Client: The target is a TrfB-related DNA-binding protein from Bacillales: MGAVAIDVNANERKLEVMFPMDTKEGVETFLEHYTYLKELMYFSGDYDALIMVIDFEDAFDNCGLTVAERLIIQKVFIEDMKRVDIAKELGVTKQTVQNWSNRSIEKIAKYYKEVEESE

The starting nanobody, numbered sequentially, is: QVQLVESGGGLVQAGGSLRLSCAASGSTFSFYVMGWYRQAPGKQREVVATSFSRDDINYADSVKGRFTISRDNDKNTVDLQMNNLKPEDTADYYCRAMTESGSLSYSDYWGQGTQVTVSS

Co-folded model of the target and the binder:
Amino acid sequence: MGAVAIDVNANERKLEVMFPMDTKEGVETFLEHYTYLKELMYFSGDYDALIMVIDFEDAFDNCGLTVAERLIIQKVFIEDMKRVDIAKELGVTKQTVQNWSNRSIEKIAKYYKEVEESE
Amino acid sequence: QVQLVESGGGLVQAGGSLRLSCAASGSTFSFYVMGWYRQAPGKQREVVATSFSRDDINYADSVKGRFTISRDNDKNTVDLQMNNLKPEDTADYYCRAMTESGSLSYSDYWGQGTQVTVSS
């Protein structure tokens, strides 16, 4: 079958399906692509990316992350630092960095699950 | 604007003590992370101690049991009590403070440093 249909609604649904934010894996995958999504919104005016980034930033600010958890998300996913280098910079263990990262992701996923249930 | 000013450095004999102080000034005094770093001539800057909260404090192995970091959130200060100083503690000591500057961003502030020299 050679027919290709581009559906604006399908593109929006595809982004939401690519990042099922109510799961740990979905949040982690989204964070790995965060910079790319920001580029889409700033350089191409991609409205679907804009909505997704705005929704995420709201969740990040409101899901109850500690200072350490917020910092680790930024260093791991935004600054793309290796966990061993973060540990060295902050004077903590690599396991501590991993624990903060895991708790951050879990809190974000829980927030999205709660928002979905309240709708 | 946030400014960090260190004080308390100087020359001390091995086995002695010094207390470094870092005072923060600016529009907000709610720093989330404060710490002390040091850099000896010709070496990379290294962490000495960090404070994520009153109860979440971390030390470099080389200073554990000898150095104590303390924070006063009311005065927006962070101090480093250094006991049993050794010549290898000789370095420029820098205060660091971090605050959030928006979603997924931090502002990172460094003082100008205070010199500690430990003579044998």
């Amino acid at each position: 079958m050679g027919a290709v249909a581009i559906d604006v609604n399908a593109n929006e649904r595809k982004l939401e399906v690519m990042f099922p934010m109510d799961t740990k894996e979905g949040v982690e995958t989204f964070l790995e692509h965060y910079t790319y999504l920001k580029e889409l919104m700033y350089f191409s005016g991609d409205y679907d990316a804009l909505i997704m980034v705005i929704d995420f930033e709201d969740a990040f600010d409101n899901c109850g992350l500690t200072v350490a958890e917020r910092l680790i998300i930024q260093k791991v996913f935004i600054e793309d630092m290796k966990r061993v280098d973060i540990a060295k910079e902050l004077g903590v263990t690599k396991q501590t960095v991993q624990n903060w990262s895991n708790r951050s992701i879990e809190k974000i996923a829980k927030y999205y699950k709660e928002v979905e249930e309240s709708e | 604007q946030v400014q960090l000013v260190e004080s308390g450095g100087g020359l001390v004999q091995a086995g002695g003590s010094l207390r470094l102080s870092c005072a923060a000034s600016g529009s907000t005094f709610s720093f989330y992370v404060m710490g002390w770093y040091r850099q000896a001539p010709g070496k990379q800057r290294e962490v000495v101690a960090t404070s994520f909260s009153r109860d979440d404090i971390n030390y470099a192995d080389s200073v554990k049991g000898r150095f104590t970091i303390s924070r006063d959130n009311d005065k927006n200060t962070v101090d480093l009590q250094m006991n049993n100083l050794k010549p290898e503690d000789t370095a420029d000591y820098y205060c660091r403070a971090m605050t959030e500057s928006g979603s997924l961003s931090y502002s990172d502030y460094w003082g100008q440093g205070t010199q500690v020299t430990v003579s044998s």

All structures and binding changes here are computed, not measured in a lab.

How does the variant with T to K at position 50 and F to I at position 52 bind compared with the start?

Consultant: It is predicted to bind far more weakly, with no reliable pose. In the starting CDR2, T50 hydrogen-bonds to the target's L90 backbone, and F52 rests against its A68, L90, V92 and W100. Either mutation could disrupt this hydrophobic patch.

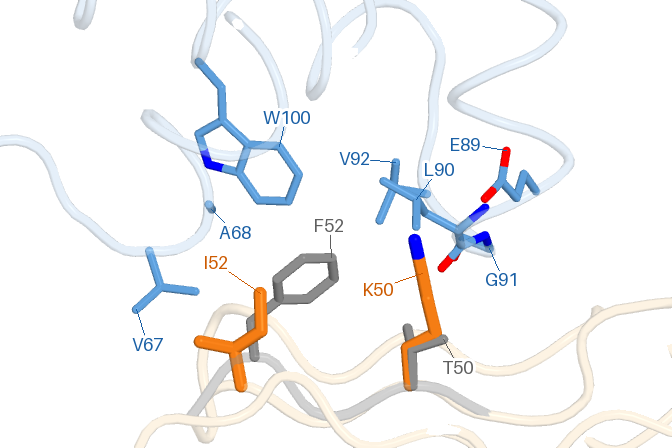
Positions 50 and 52, overlaid on the earlier pose, with old side chains gray, new ones orange and target residues, including L90 and W100, blue. These views use one predicted model apiece and draw its polar contacts as dashes; the text follows the consensus of the predictions, so the two can differ.

Client: Do F to L at position 52 and L to S at position 104 make it stickier?

Consultant: No, much less sticky in the prediction, which finds no dependable pose. Besides shrinking F52, this puts a small polar group where CDR3's L104 meets the target's Y34, F56, F60 and I78, probably leaving that pocket unfilled.

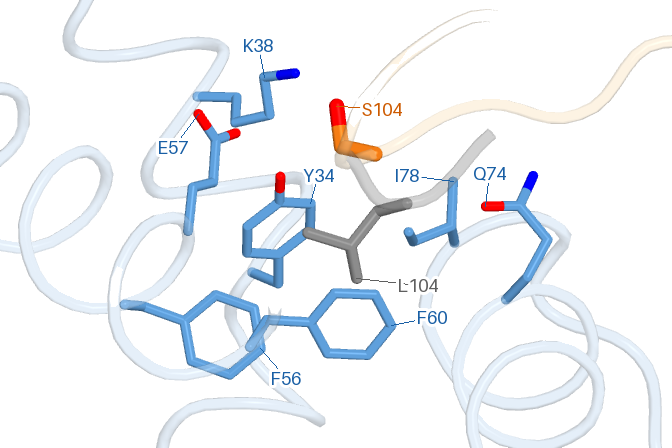
L to S at position 104, with target Y34, F56, F60 and I78.

Client: Is D to N at position 56 a gain-of-binding mutation?

Consultant: Yes, a gain is predicted, and this becomes the working design. In CDR2, D56 grazes the target's W100, while N56 grazes both W100 and A68. Contacts change little, but a neutral group may sit more comfortably beside these nonpolar residues.

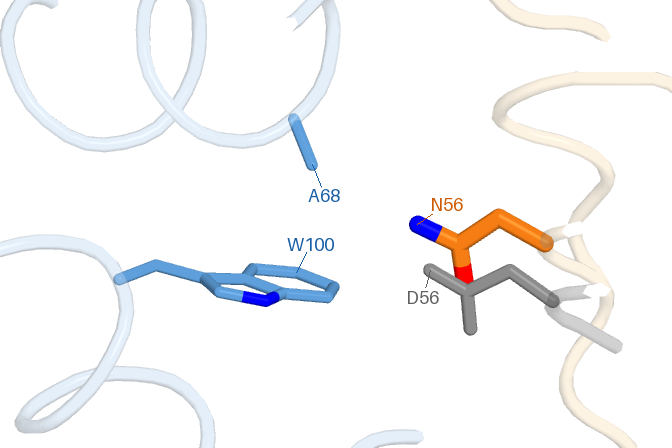
D to N at position 56, with target A68 and W100.

Client: With L to F at position 104 and Y to D at position 106, does binding match, exceed or fall short of the working design's?

Consultant: It is predicted to fall far short. F104 keeps the pocket contacts, adding the target's I73 and Q74. But D106 loses the tyrosine's packing on the target's L71 and Q74 and brings negative charge near its E79, making it the likelier culprit.

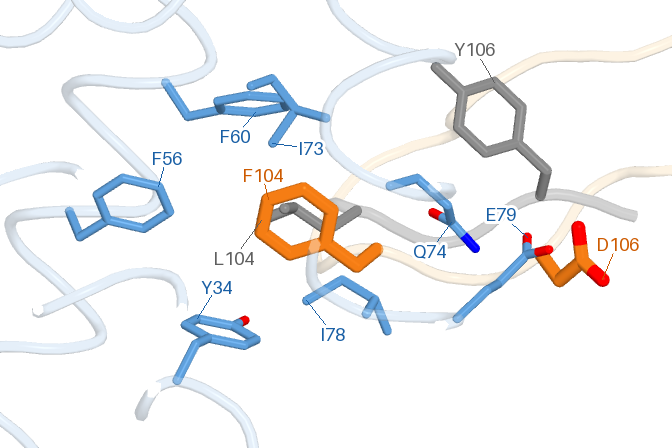
Mutations at 104 and 106, with target F56, F60, Q74 and E79.

Client: How does N to W at position 56 compare?

Consultant: Modelled binding is far weaker. The new ring packs against the target's W100, which N56 only brushes, while the binder's D108 ends up near the target's like-charged E89. The bulk may shift the binder unfavorably.

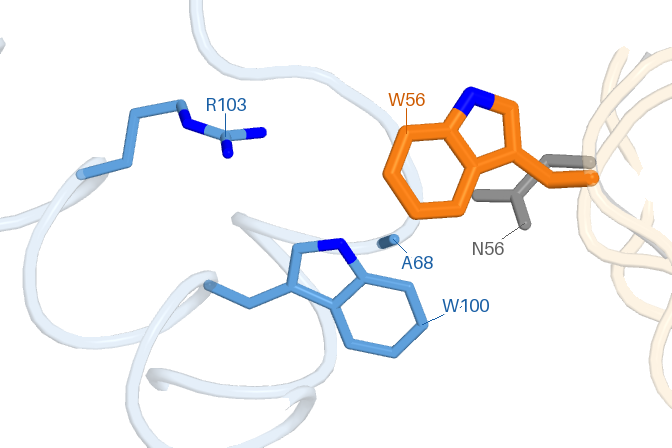
N to W at position 56, with target A68 and W100.

Client: Does S to Y at position 103 make it stickier?

Consultant: No, it is predicted to be about equally sticky, so S103 stays. Both residues touch the target's E57 and hydrogen-bond to its D61. Tyrosine adds packing on F60 and D61, apparently without benefit.

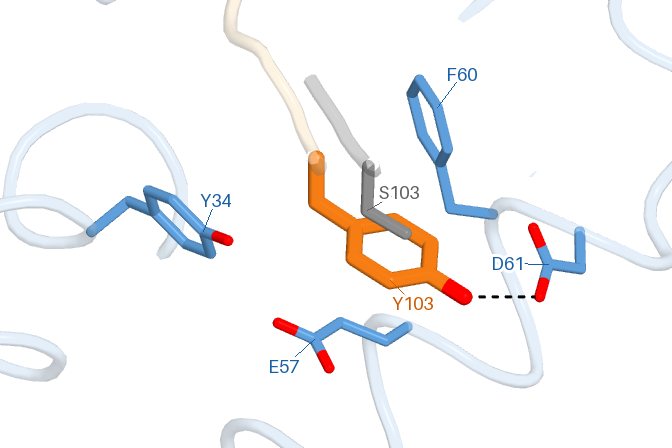
S to Y at position 103, with target E57, F60 and D61.

Client: Do S to T at position 103 and Y to F at position 106 give a gain of binding?

Consultant: Yes, computed binding improves, and both join the working design. T103 keeps serine's contacts and adds the target's F60. F106 extends from the target's L71 and Q74 to V67 and R70. Closer nonpolar packing may help, though neither mutation can take sole credit.

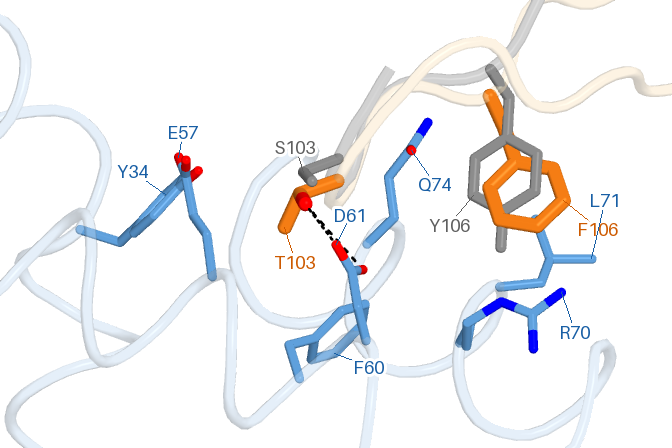
Mutations at 103 and 106, with target F60, D61, R70 and L71.

Client: Is binding retained with T to V at position 99 and F to Y at position 106?

Consultant: It is predicted to be retained, and neither is adopted. Binder position 99 has no stable contact either way. Y106 trades packing on the target's V67 and R70 for hydrogen bonds to K75 and E79, perhaps an even exchange.

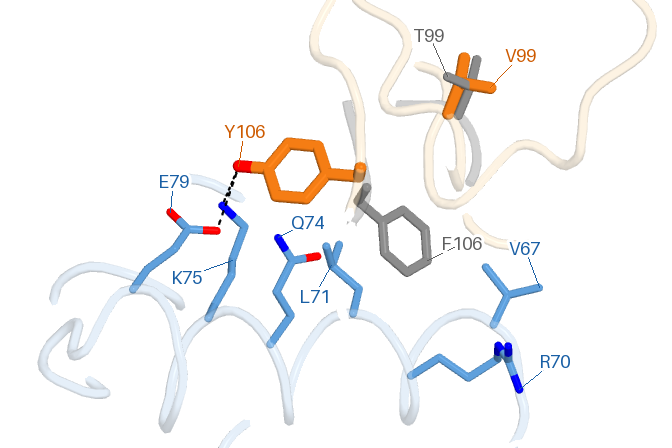
Mutations at 99 and 106, with target V67, R70, K75 and E79.

Client: How do T to I at position 50 and L to I at position 104 compare?

Consultant: Predicted binding is about the same, so the working design stands. I50 replaces the hydrogen bond to the target's L90 with packing, and I104 touches the same pocket residues as leucine. Both sites seem to tolerate branched hydrophobic groups.

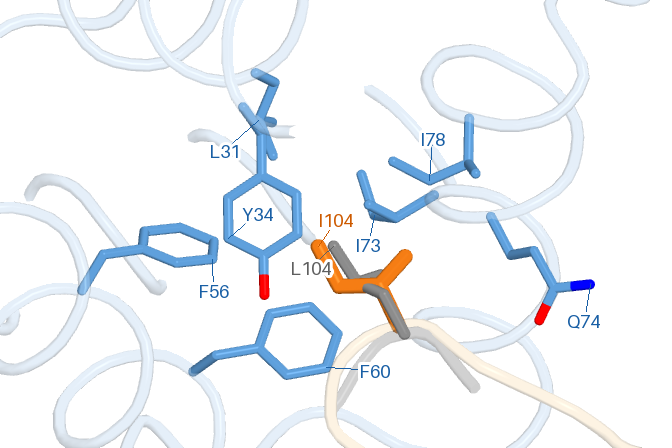
L to I at position 104, with target Y34, F56, F60 and I78.

Client: Do F to D at position 52 and S to H at position 105 make it stickier?

Consultant: No, far less sticky by prediction, with no trustworthy pose. Aspartate puts charge into the hydrophobic patch F52 covers, which is probably costly. Replacing S105, whose backbone hydrogen-bonds to the target's Q74, may also matter.

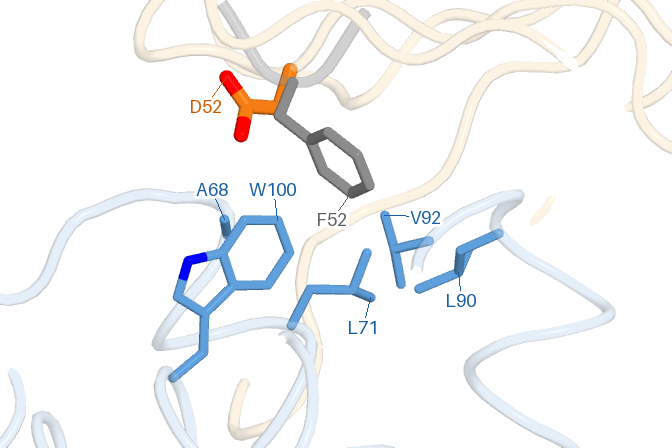
F to D at position 52, overlaid on the earlier pose, with target L90, V92 and W100.

Client: Do S to R at position 30 and Y to W at position 32 count as a gain?

Consultant: Yes, a gain is predicted, and both enter the working design. Neither CDR1 position steadily touches the target, before or after. The binder's V33 picks up the target's V67, while CDR3 loses hydrogen bonds to D61 and Q74. The contacts don't really explain this result.

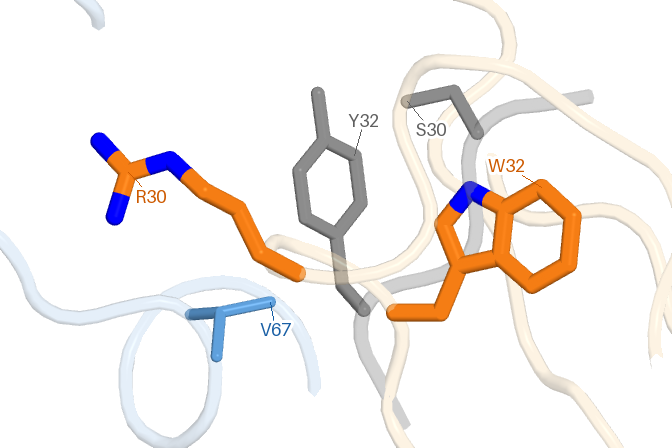
Mutations at 30 and 32, with target V67.

Client: Do Y to H at position 59 and T to H at position 103 exceed the working design?

Consultant: They only match it in predicted binding, and are left out. CDR2 position 59 just skims the target's G91 either way. H103 keeps the target's E57, gives up F60 and hydrogen-bonds to D61, suggesting a permissive site.

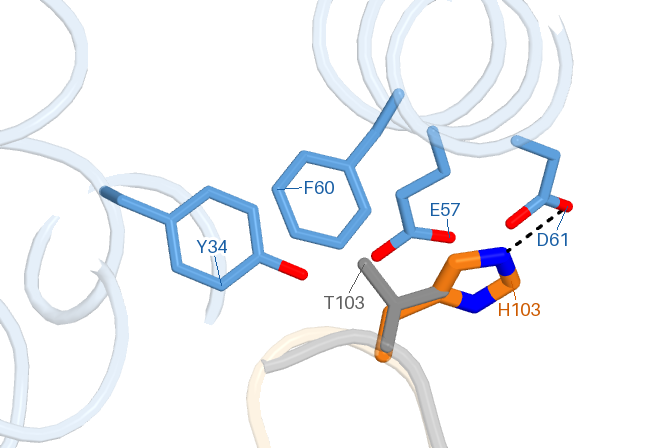
T to H at position 103, with target E57, F60 and D61.

Client: How does it bind with N to S at position 56 and R to G at position 96?

Consultant: Far more weakly, the prediction says. S56 loses the packing N56 now makes on the target's W100, and G96 removes CDR3's salt bridge to the target's E89. Glycine may also loosen the loop's base.

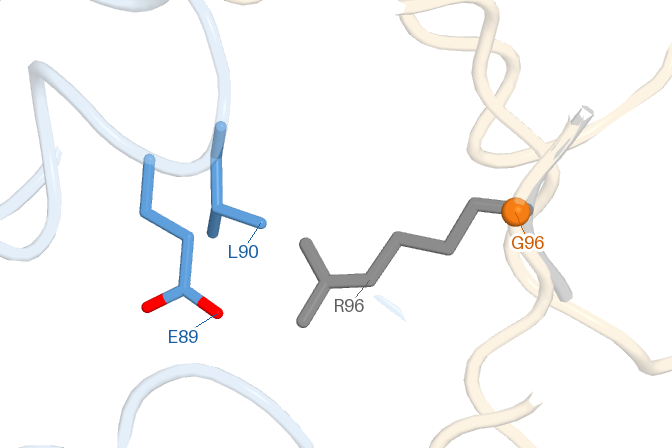
R to G at position 96, with target E89 and L90.

Client: Do E to L at position 100 and F to Y at position 106 make it stickier?

Consultant: No, it is predicted to be much less sticky. L100 reaches the target's V67 and L71 but loses glutamate's salt bridge with R70. Y106 leaves V67, R70 and L71 to bond with K75 and E79. Since Y106 is tolerated alongside V99, the lost salt bridge is the stronger suspect.

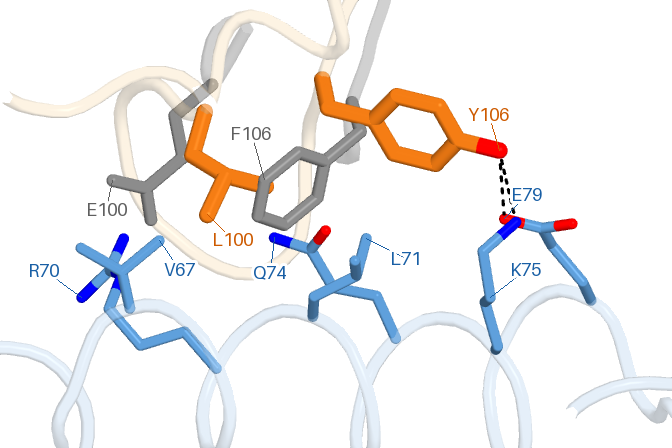
Mutations at 100 and 106, with target R70, L71, K75 and E79.

Client: Is R to S at position 96 a gain-of-binding mutation?

Consultant: No, it loses predicted binding. Serine makes no lasting target contact, although CDR3 regains hydrogen bonds elsewhere. Arginine's salt bridge with the target's E89 evidently outweighs its closeness to the positive K75.

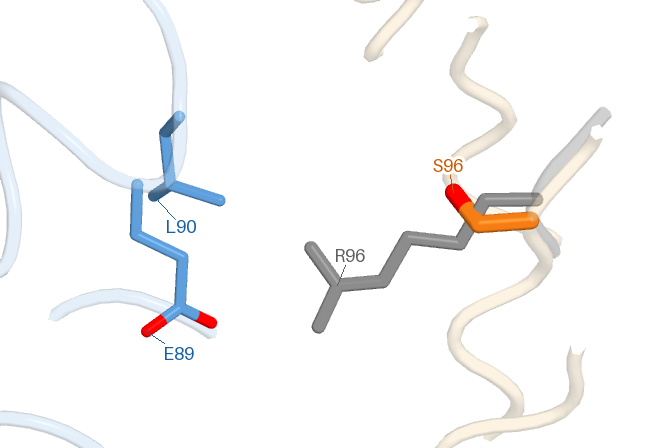
R to S at position 96, with target E89 and L90.

Client: Is binding retained with L to Y at position 104 and F to T at position 106?

Consultant: No, the prediction falls far short and yields no credible pose. Tyrosine may be too large or polar for L104's pocket, and threonine probably cannot cover the target's V67, R70, L71 and Q74 as F106 does.

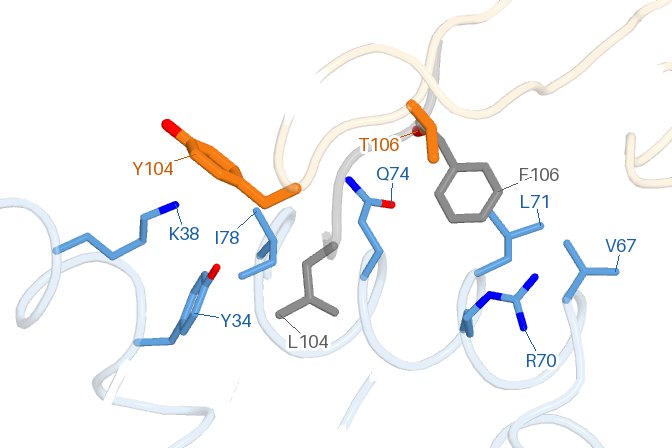
Mutations at 104 and 106, overlaid on the earlier pose, with target Y34, L71, Q74 and I78.

Client: Which design is best overall?

Consultant: The one carrying R30, W32, N56, T103 and F106, predicted to bind far better than the start, with a confidently modelled interface: QVQLVESGGGLVQAGGSLRLSCAASGSTFRFWVMGWYRQAPGKQREVVATSFSRDNINYADSVKGRFTISRDNDKNTVDLQMNNLKPEDTADYYCRAMTESGTLSFSDYWGQGTQVTVSS

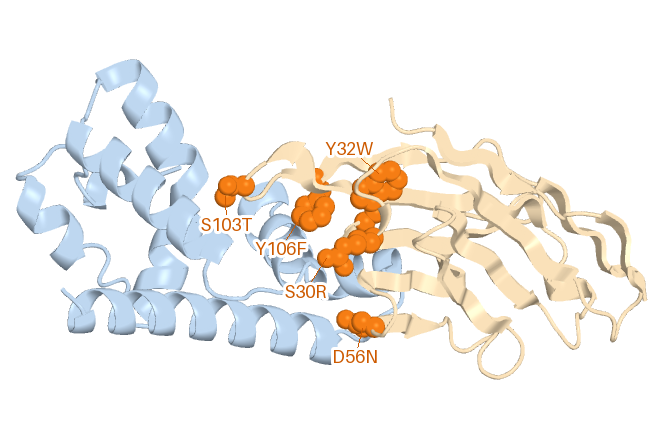
The final complex, target pale blue and binder pale orange, with changed side chains as orange spheres.

Client: What does this target want from a binder?

Consultant: The predictions favor hydrophobic anchors supported by salt bridges. The binder's F52 covers the target's A68, L90, V92 and W100. Leucine or isoleucine at 104 fills the pocket around the target's Y34, F56, F60 and I78, and an aromatic at 106 lies along its L71 and Q74. The binder's R96 and E100 pair with the target's E89 and R70.

Binder position 56 does best with neutral asparagine, 103 accepts varied polar residues, and R30 with W32 seems to help indirectly. The predictions argue against tryptophan at 56 and losing R96. From paired mutations, and so less certainly, they also disfavor replacing F52 or E100, lysine at 50, serine or tyrosine at 104, and small polar or acidic residues at 106.